Side-chain substitutions in a minibinder against a red algal GUN4-like protein

A tyrosine stands out on the helical surface addressed here, offering a broad aromatic ring and a hydrogen-bonding hydroxyl in one side chain. It shares the site with phenylalanines, aliphatic residues and the amides of glutamine and asparagine. The surface belongs to the target, a GUN4-like domain-containing protein from Florideophyceae, and the design is a helical minibinder of 63 residues.

Target sequence: MQRKNILDEQFSQLESLLENYDDLSISLQFKLVQNIYDLGLNGQQKLLQKLIFDYFNKSDLINCIHGFIFELLLKSTYPPIIQVVNQYFYHGIVPLKSACNIDYLTLQQLLLKQQFQKADHMTHLKLCELAQIQGNHAREWLYFTDVSLLPALDLYTIDKLWSIHSRGLFGISIQRKIWLSSDSDWNKFWDKIGWKVNELPRRYPQEFIWNLNAPPGHLPLFNQLRGVQVLSALFMHPVWNEKQKPIYL

Starting binder sequence: SREMEEKFRRKVDMFIDMFFERAGRLERSKDGEERERLRREMREILEELMRAPDRHQEELRRQ

Folding the sequences together gives this model.
């Protein structure tokens, strides 16, 4: 009885925070999800019901909280939980859409497992592949002029994969928000996202933080071309404007 | 509509509750025939659960 009352209270509080995206609300939602999960099978069943309902009824609301729920349920010690999760979400919870028929499944699996260094490399490879297709060339690196050719749908897919499976810490959209909040000052931006410490750039790869303890915006790195021209072009891409976001059907 | 969302929520919740109820009985059962019946029921419930989103989307399109 005591655990059922706690479950009902915490789940109701979680549901009352739906669609609240400020940092404090997001942090509270992560805590509530973890608490509900730790209550055992009944809590995990409630989270599973929430994930299914939100995914299939409110797909535009799938965010990093749903990513966390999914990641926790995949680690359940209750076989029936795993059975239902795998049956519904064998392909993950992020729609893997591409304007160029690019396969994002490996990138999804790397991010789901928090293998962020490999995911960073895979992101670079996918962006280069897109540039090759869209620009009809064989170069294995991005020029800033390639960026405007990158399809909005693919950039949105890549960004959702990063943001949803990183507790909302990582992704191009997150980096862009931080850059804008820094008055578009590249030195302040690099400091805020931890690409430099004490005015010294971090040395790739060992000095970067390849886990969730990294500052917001720390990943992805775009290491092939470390100049600001490519990154600036990425932040200027129309996909990050609300009017230009792709529609998932 | 709010009514259709609530109907879908009730269906998802109902099928999930039914599935886990059978899973609990299966864990406690030592009768081979009962265990086979429970596994069959769980499979049938999961199949209905997998169809529920498509039915919901079809009903929304009729709105």

All structures, and the direction of every change in binding, come from computation and have not been checked by experiment.

In the starting model, helix 1 of the binder runs from target Phe53, Phe56 and Asn57, past Gln49 and Gln45, to a largely nonpolar patch around Pro80. Helix 2 meets target Gln87 and the tyrosine, Tyr88, and continues to Phe56 and Asn57. Each step alters the parent sequence, meaning the best design so far, and is judged against it.

Step 1. With F19N in helix 1, the design ranks far lower and is not kept. Binder Phe19 rests against target Pro80, Gln83 and Val84, whereas the asparagine variant cannot be placed reliably on the target. A short, polar amide is probably a poor replacement for a ring that covers proline and valine.

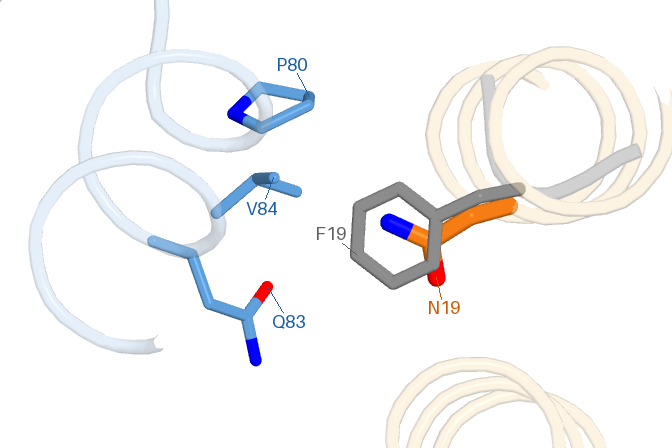
The F19N substitution beside target Pro80, Gln83 and Val84, with the old side chain in gray, the new one in orange and target residues in blue. Dashes in these pictures mark polar contacts in a single prediction; only those that persist from model to model count as bonds in the text.

Step 2. The helix 1 substitutions F8V and F20K together give what is expected to be a much weaker binder. In the parent sequence, Phe8 lies against target Phe53, Phe56 and Asn57, while Phe20 sits among target Leu41, Gln45, Leu48, Pro80 and Ile81. No dependable arrangement emerges for the variant. Valine offers less surface and lysine brings a charge to a mostly hydrophobic patch, but their effects cannot be separated, and both are discarded.

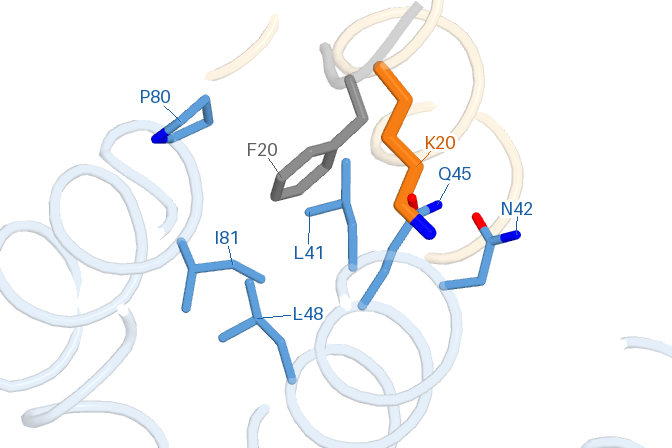
F20K, with the variant superimposed on the earlier design's pose, among target Leu41, Asn42, Gln45, Leu48, Pro80 and Ile81.

Step 3. Combining I16N in helix 1 with P53W in helix 2 lowers the ranking, so the parent sequence stands. Binder Ile16 touches target Gln45 and Gln49, and binder Pro53 touches target Phe56; where their replacements would sit is uncertain. The cost could come from losing nonpolar surface in the middle of helix 1, from accommodating a bulky indole, or from both.

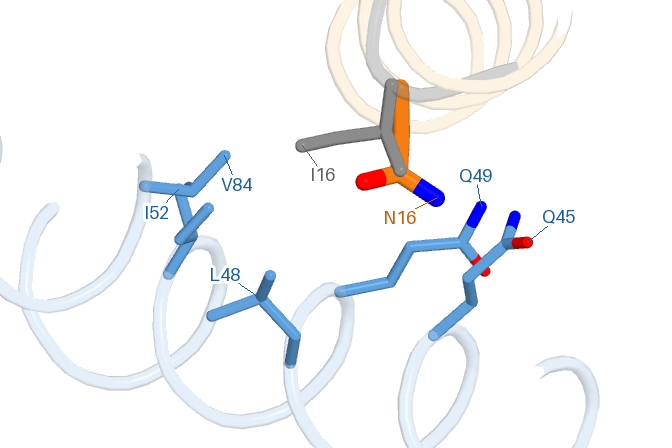
I16N, shown with target Gln45, Leu48, Gln49, Ile52 and Val84.

Step 4. M50L, in helix 2, leaves the ranking essentially unchanged and is not adopted. Leucine lies against target Gln87 and Tyr88 just as methionine does. Exchanging a flexible hydrophobic side chain for a branched one of similar size appears to offer these residues nothing new.

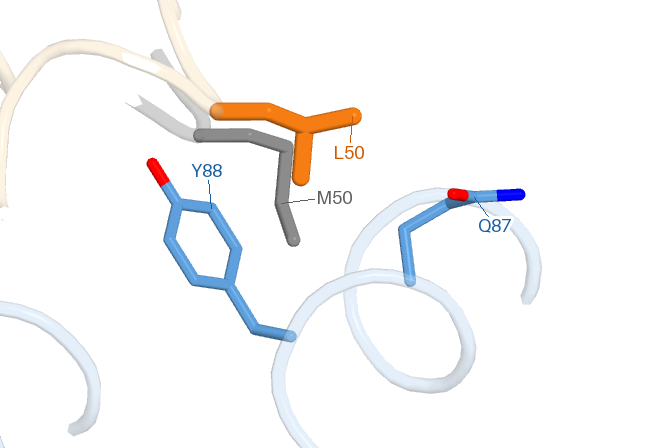
M50L next to target Gln87 and Tyr88.

Step 5. When R9L and D13N are introduced into helix 1, the modelled interface deteriorates sharply, and neither is retained. Binder Arg9 leans on target Phe53, close to the like charge of target Lys58. Binder Asp13 contacts target Gln49 and shares a hydrogen bond with it that involves the backbone. The variant has no trustworthy bound position, so any relief of repulsion from Lys58 seems to be outweighed, although this step alone cannot say by which substitution.

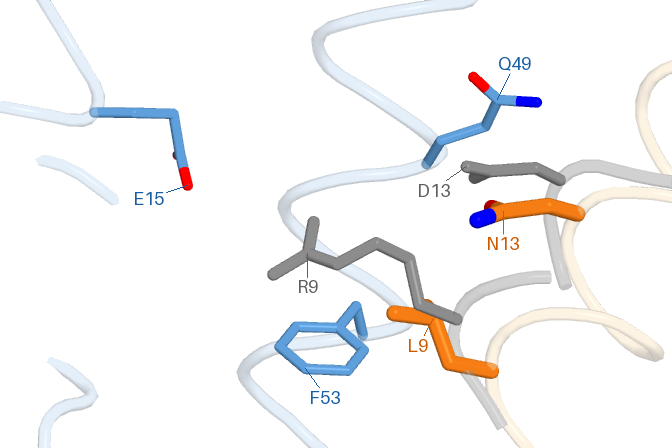
R9L and D13N with target Glu15, Gln49 and Phe53.

Step 6. M50Q improves the modelled interface greatly, and this variant becomes the parent sequence. Where methionine only rests against target Gln87 and Tyr88, binder Gln50 forms a hydrogen bond to Gln87 and a backbone-mediated one with Tyr88. Glutamine has a similar reach but ends in an amide that can donate and accept hydrogen bonds. Since leucine makes no difference here, that polar tip is a plausible source of the gain. Changes elsewhere may contribute: binder Ile16 now reaches target Ile52, and binder Arg9 is no longer close to target Lys58.

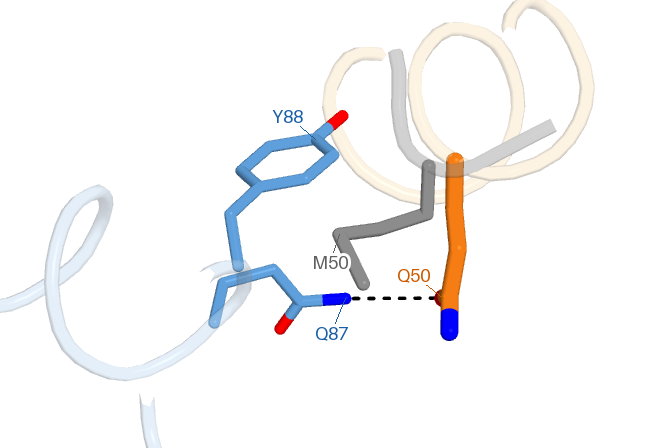
M50Q next to target Gln87 and Tyr88.

Step 7. The adjacent substitutions I16N and D17N rank far below the parent sequence and are dropped. Binder Ile16 fits against target Gln45, Gln49 and Ile52, and binder Asp17 hydrogen-bonds to the same glutamines. The variant's contacts cannot be assigned with confidence. Asparagine removes hydrophobic bulk at one position and a charged hydrogen-bond acceptor at the other. Both variants containing I16N fare poorly, which casts suspicion on it without isolating its effect.

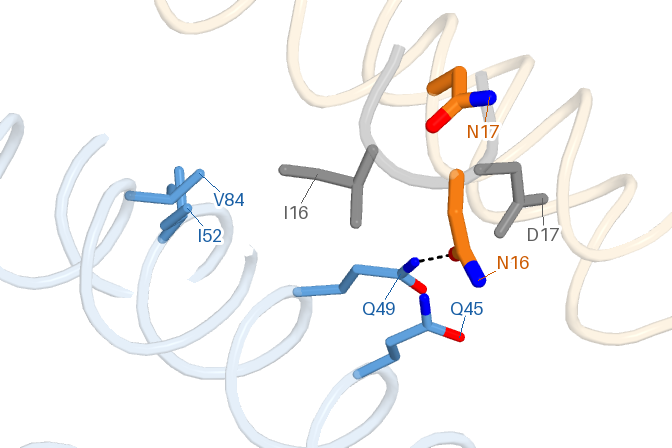
I16N and D17N with target Gln45, Gln49, Ile52 and Val84.

Step 8. A design carrying F20T in helix 1 and H56Y in helix 2 is expected to be a far weaker binder, and the parent sequence is retained. Binder Phe20 is surrounded by target Leu41, Gln45, Leu48, Pro80, Ile81 and Val84, while binder His56 hydrogen-bonds to target Asn57. The variant settles into no convincing complex. Threonine is probably too small to fill the space left by the ring, though tyrosine may also disturb the bond to Asn57.

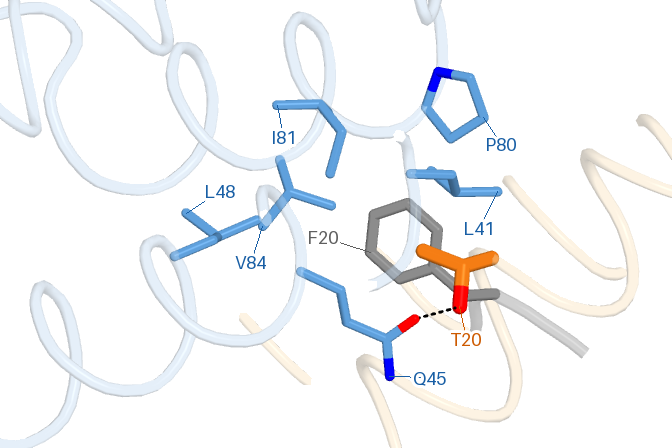
F20T among target Leu41, Gln45, Leu48, Pro80, Ile81 and Val84.

Step 9. R9L, now made alone, ranks far lower and is set aside. Arginine at this helix 1 position lies against target Phe53, and with leucine the binder's placement becomes unreliable. This substitution is therefore damaging even without D13N. Leucine could in principle contact an aromatic ring, so the result suggests that arginine's length or charged guanidinium group matters more than simple hydrophobicity.

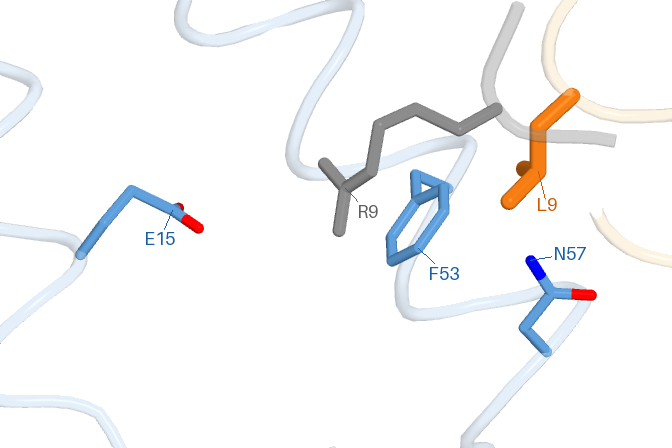
R9L with target Glu15, Phe53 and Asn57.

Step 10. With K11Q in helix 1 and P53I in helix 2, the design is expected to be a much stronger binder, and both substitutions join M50Q in the parent sequence. Binder position 11 has no persistent contact with the target as either lysine or glutamine. Binder Ile53 keeps proline's contact with target Phe56 and adds one with Tyr88, against which binder Leu46 now also rests, gaining a hydrogen bond that involves the backbone. In exchange, binder Gln50 gives up its hydrogen bonds and simply lies against Tyr88, and binder Gln57 loses its bond to the backbone of target Phe56. Replacing proline, which lacks a backbone amide hydrogen, may let helix 2 settle more favorably, but the gain belongs to the pair.

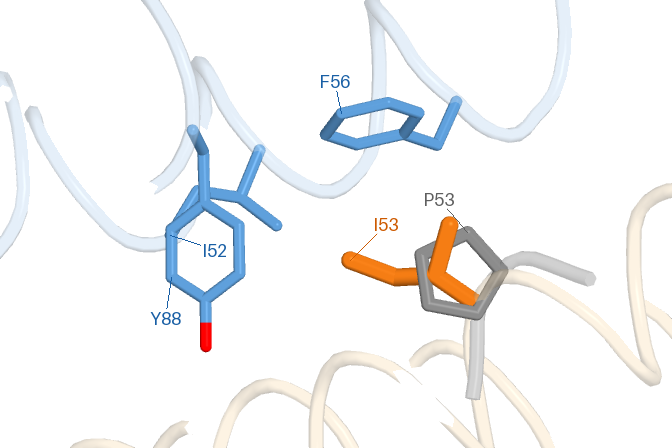
P53I with target Ile52, Phe56 and Tyr88.

Step 11. I53A ranks about level with the parent sequence, which keeps its isoleucine. Alanine still touches target Phe56 but no longer reaches Tyr88. Binder Leu46, Leu49 and Gln57 gain contacts with target Val84, Ile52 and Phe56, respectively, while binder Phe8 parts from target Asn57 and binder Gln50 from Tyr88. Isoleucine's bulk thus seems dispensable, and the previous gain may owe more to the removal of proline, or to K11Q.

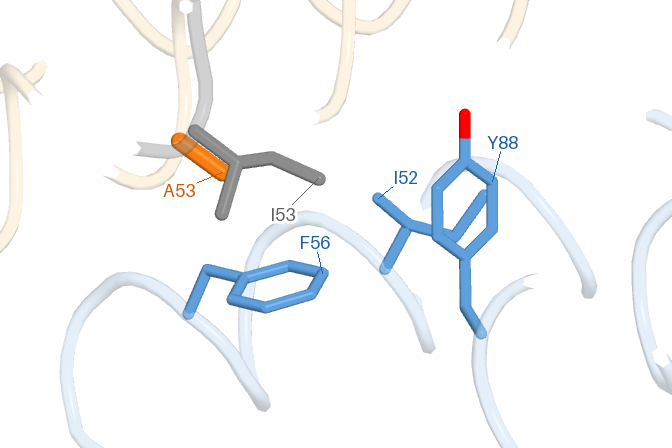
I53A with target Ile52, Phe56 and Tyr88.

Step 12. The modelled interface neither improves nor deteriorates appreciably with L46F in helix 2, so leucine stays. Phenylalanine preserves the contacts with target Gln87 and Tyr88, including the backbone hydrogen bond, and extends to Gln83 and Val84. Meanwhile, binder Gln50 loses touch with Tyr88. There is apparently room for a ring here, but the wider coverage brings no net advantage.

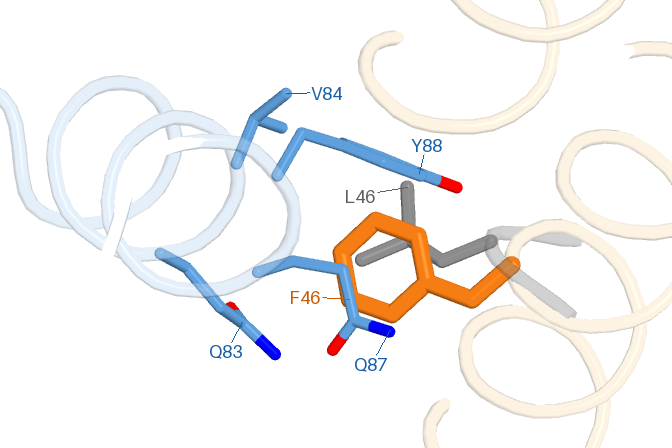
L46F with target Gln83, Val84, Gln87 and Tyr88.

Step 13. F20E causes the modelled interface to deteriorate severely and is rejected. Binder Phe20 occupies the patch formed by target Leu41, Gln45, Leu48, Pro80, Ile81 and Val84. With glutamate the binder moves, and residue 20 ends up against target Phe56. Binder Arg9 loses the salt bridge it makes with target Glu15 in the current parent sequence, and binder Leu46 leaves target Gln87 and Tyr88. The likely cause is the loss of the ring together with the cost of burying a carboxylate among nonpolar groups. A need for hydrophobic bulk here would also fit the variants containing lysine and threonine.

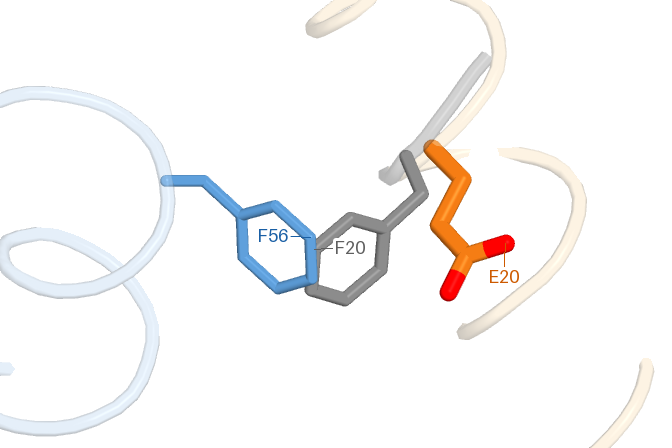
F20E, with the earlier binder superimposed on the new pose, beside target Phe56.

Step 14. After F8H in helix 1, predicted binding is much the same, and the substitution is not carried forward. Histidine maintains phenylalanine's contacts with target Phe53 and Asn57 but not the one with Phe56. A smaller, more polar ring appears sufficient at this end of the site.

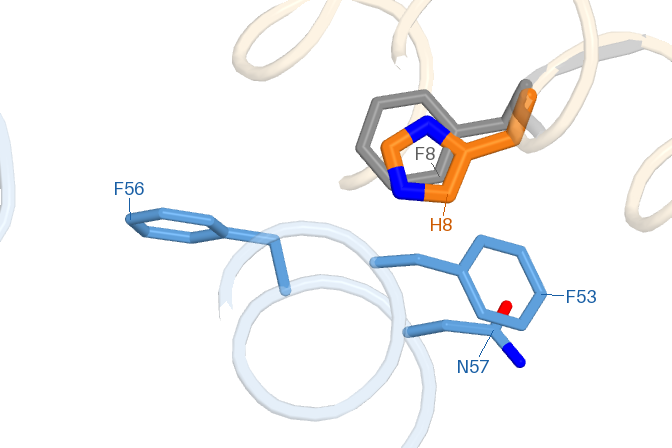
F8H with target Phe53, Phe56 and Asn57.

Step 15. L60Y, near the end of helix 2, makes no clear difference to the ranking, and the parent sequence is unchanged. Binder Leu60 rests on target Asn57, whereas tyrosine only grazes Asn57 and Lys58, and the contact between binder Gln50 and target Tyr88 lapses. The position probably lies too near the rim of the interface for this exchange to matter.

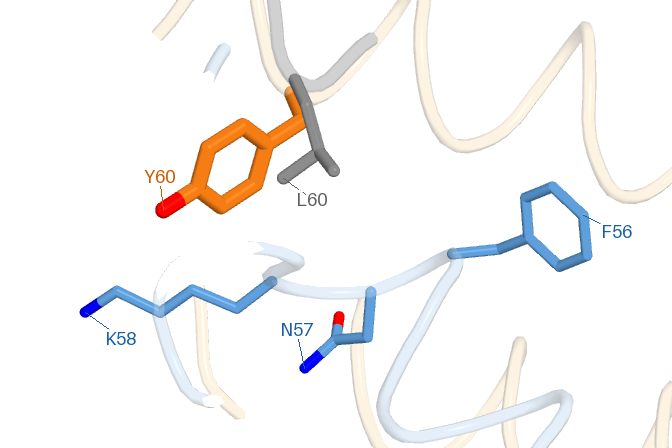
L60Y with target Phe56, Asn57 and Lys58.

The best design overall is the one from step 10, which carries K11Q, M50Q and P53I. It ranks far higher than the starting design, and its interface is predicted with confidence.

Final binder sequence: SREMEEKFRRQVDMFIDMFFERAGRLERSKDGEERERLRREMREILEELQRAIDRHQEELRRQ

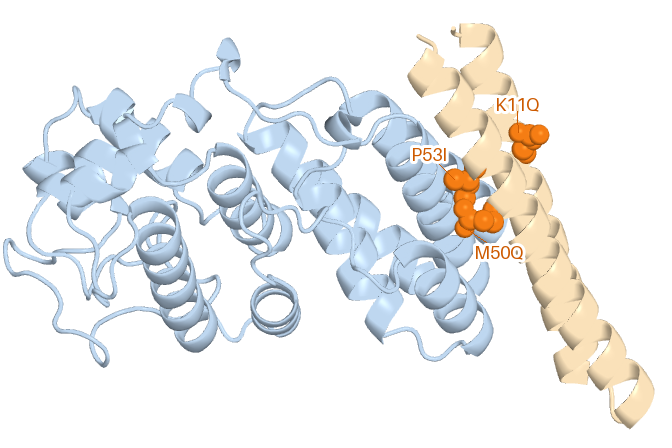
The final complex, with the target in pale blue, the binder in pale orange and the side chains introduced by K11Q, M50Q and P53I as orange spheres.

On binder helix 1, the predictions favor large hydrophobic side chains at positions 19 and 20, where phenylalanines cover the target patch around Pro80 and Val84. They also favor arginine at position 9, able both to lie against target Phe53 and to pair with Glu15. Each of these preferences is supported by a single substitution. Between them, a nonpolar Ile16 and a hydrogen-bonding Asp17 appear suited to the target surface around Gln45 and Gln49, although that evidence comes only from paired substitutions.

On helix 2, which faces target Gln87, Tyr88 and Phe56, the predictions favor glutamine over methionine or leucine at position 50, even though its initial hydrogen bonds do not persist in the final model. Isoleucine or alanine at position 53, in the company of Gln11, is preferred to the original proline and lysine. There is latitude for histidine at binder position 8, phenylalanine at 46 and tyrosine at 60, none of which brings a predicted gain. The changes to avoid are leucine in place of Arg9 and small polar or charged side chains in place of Phe19 and Phe20.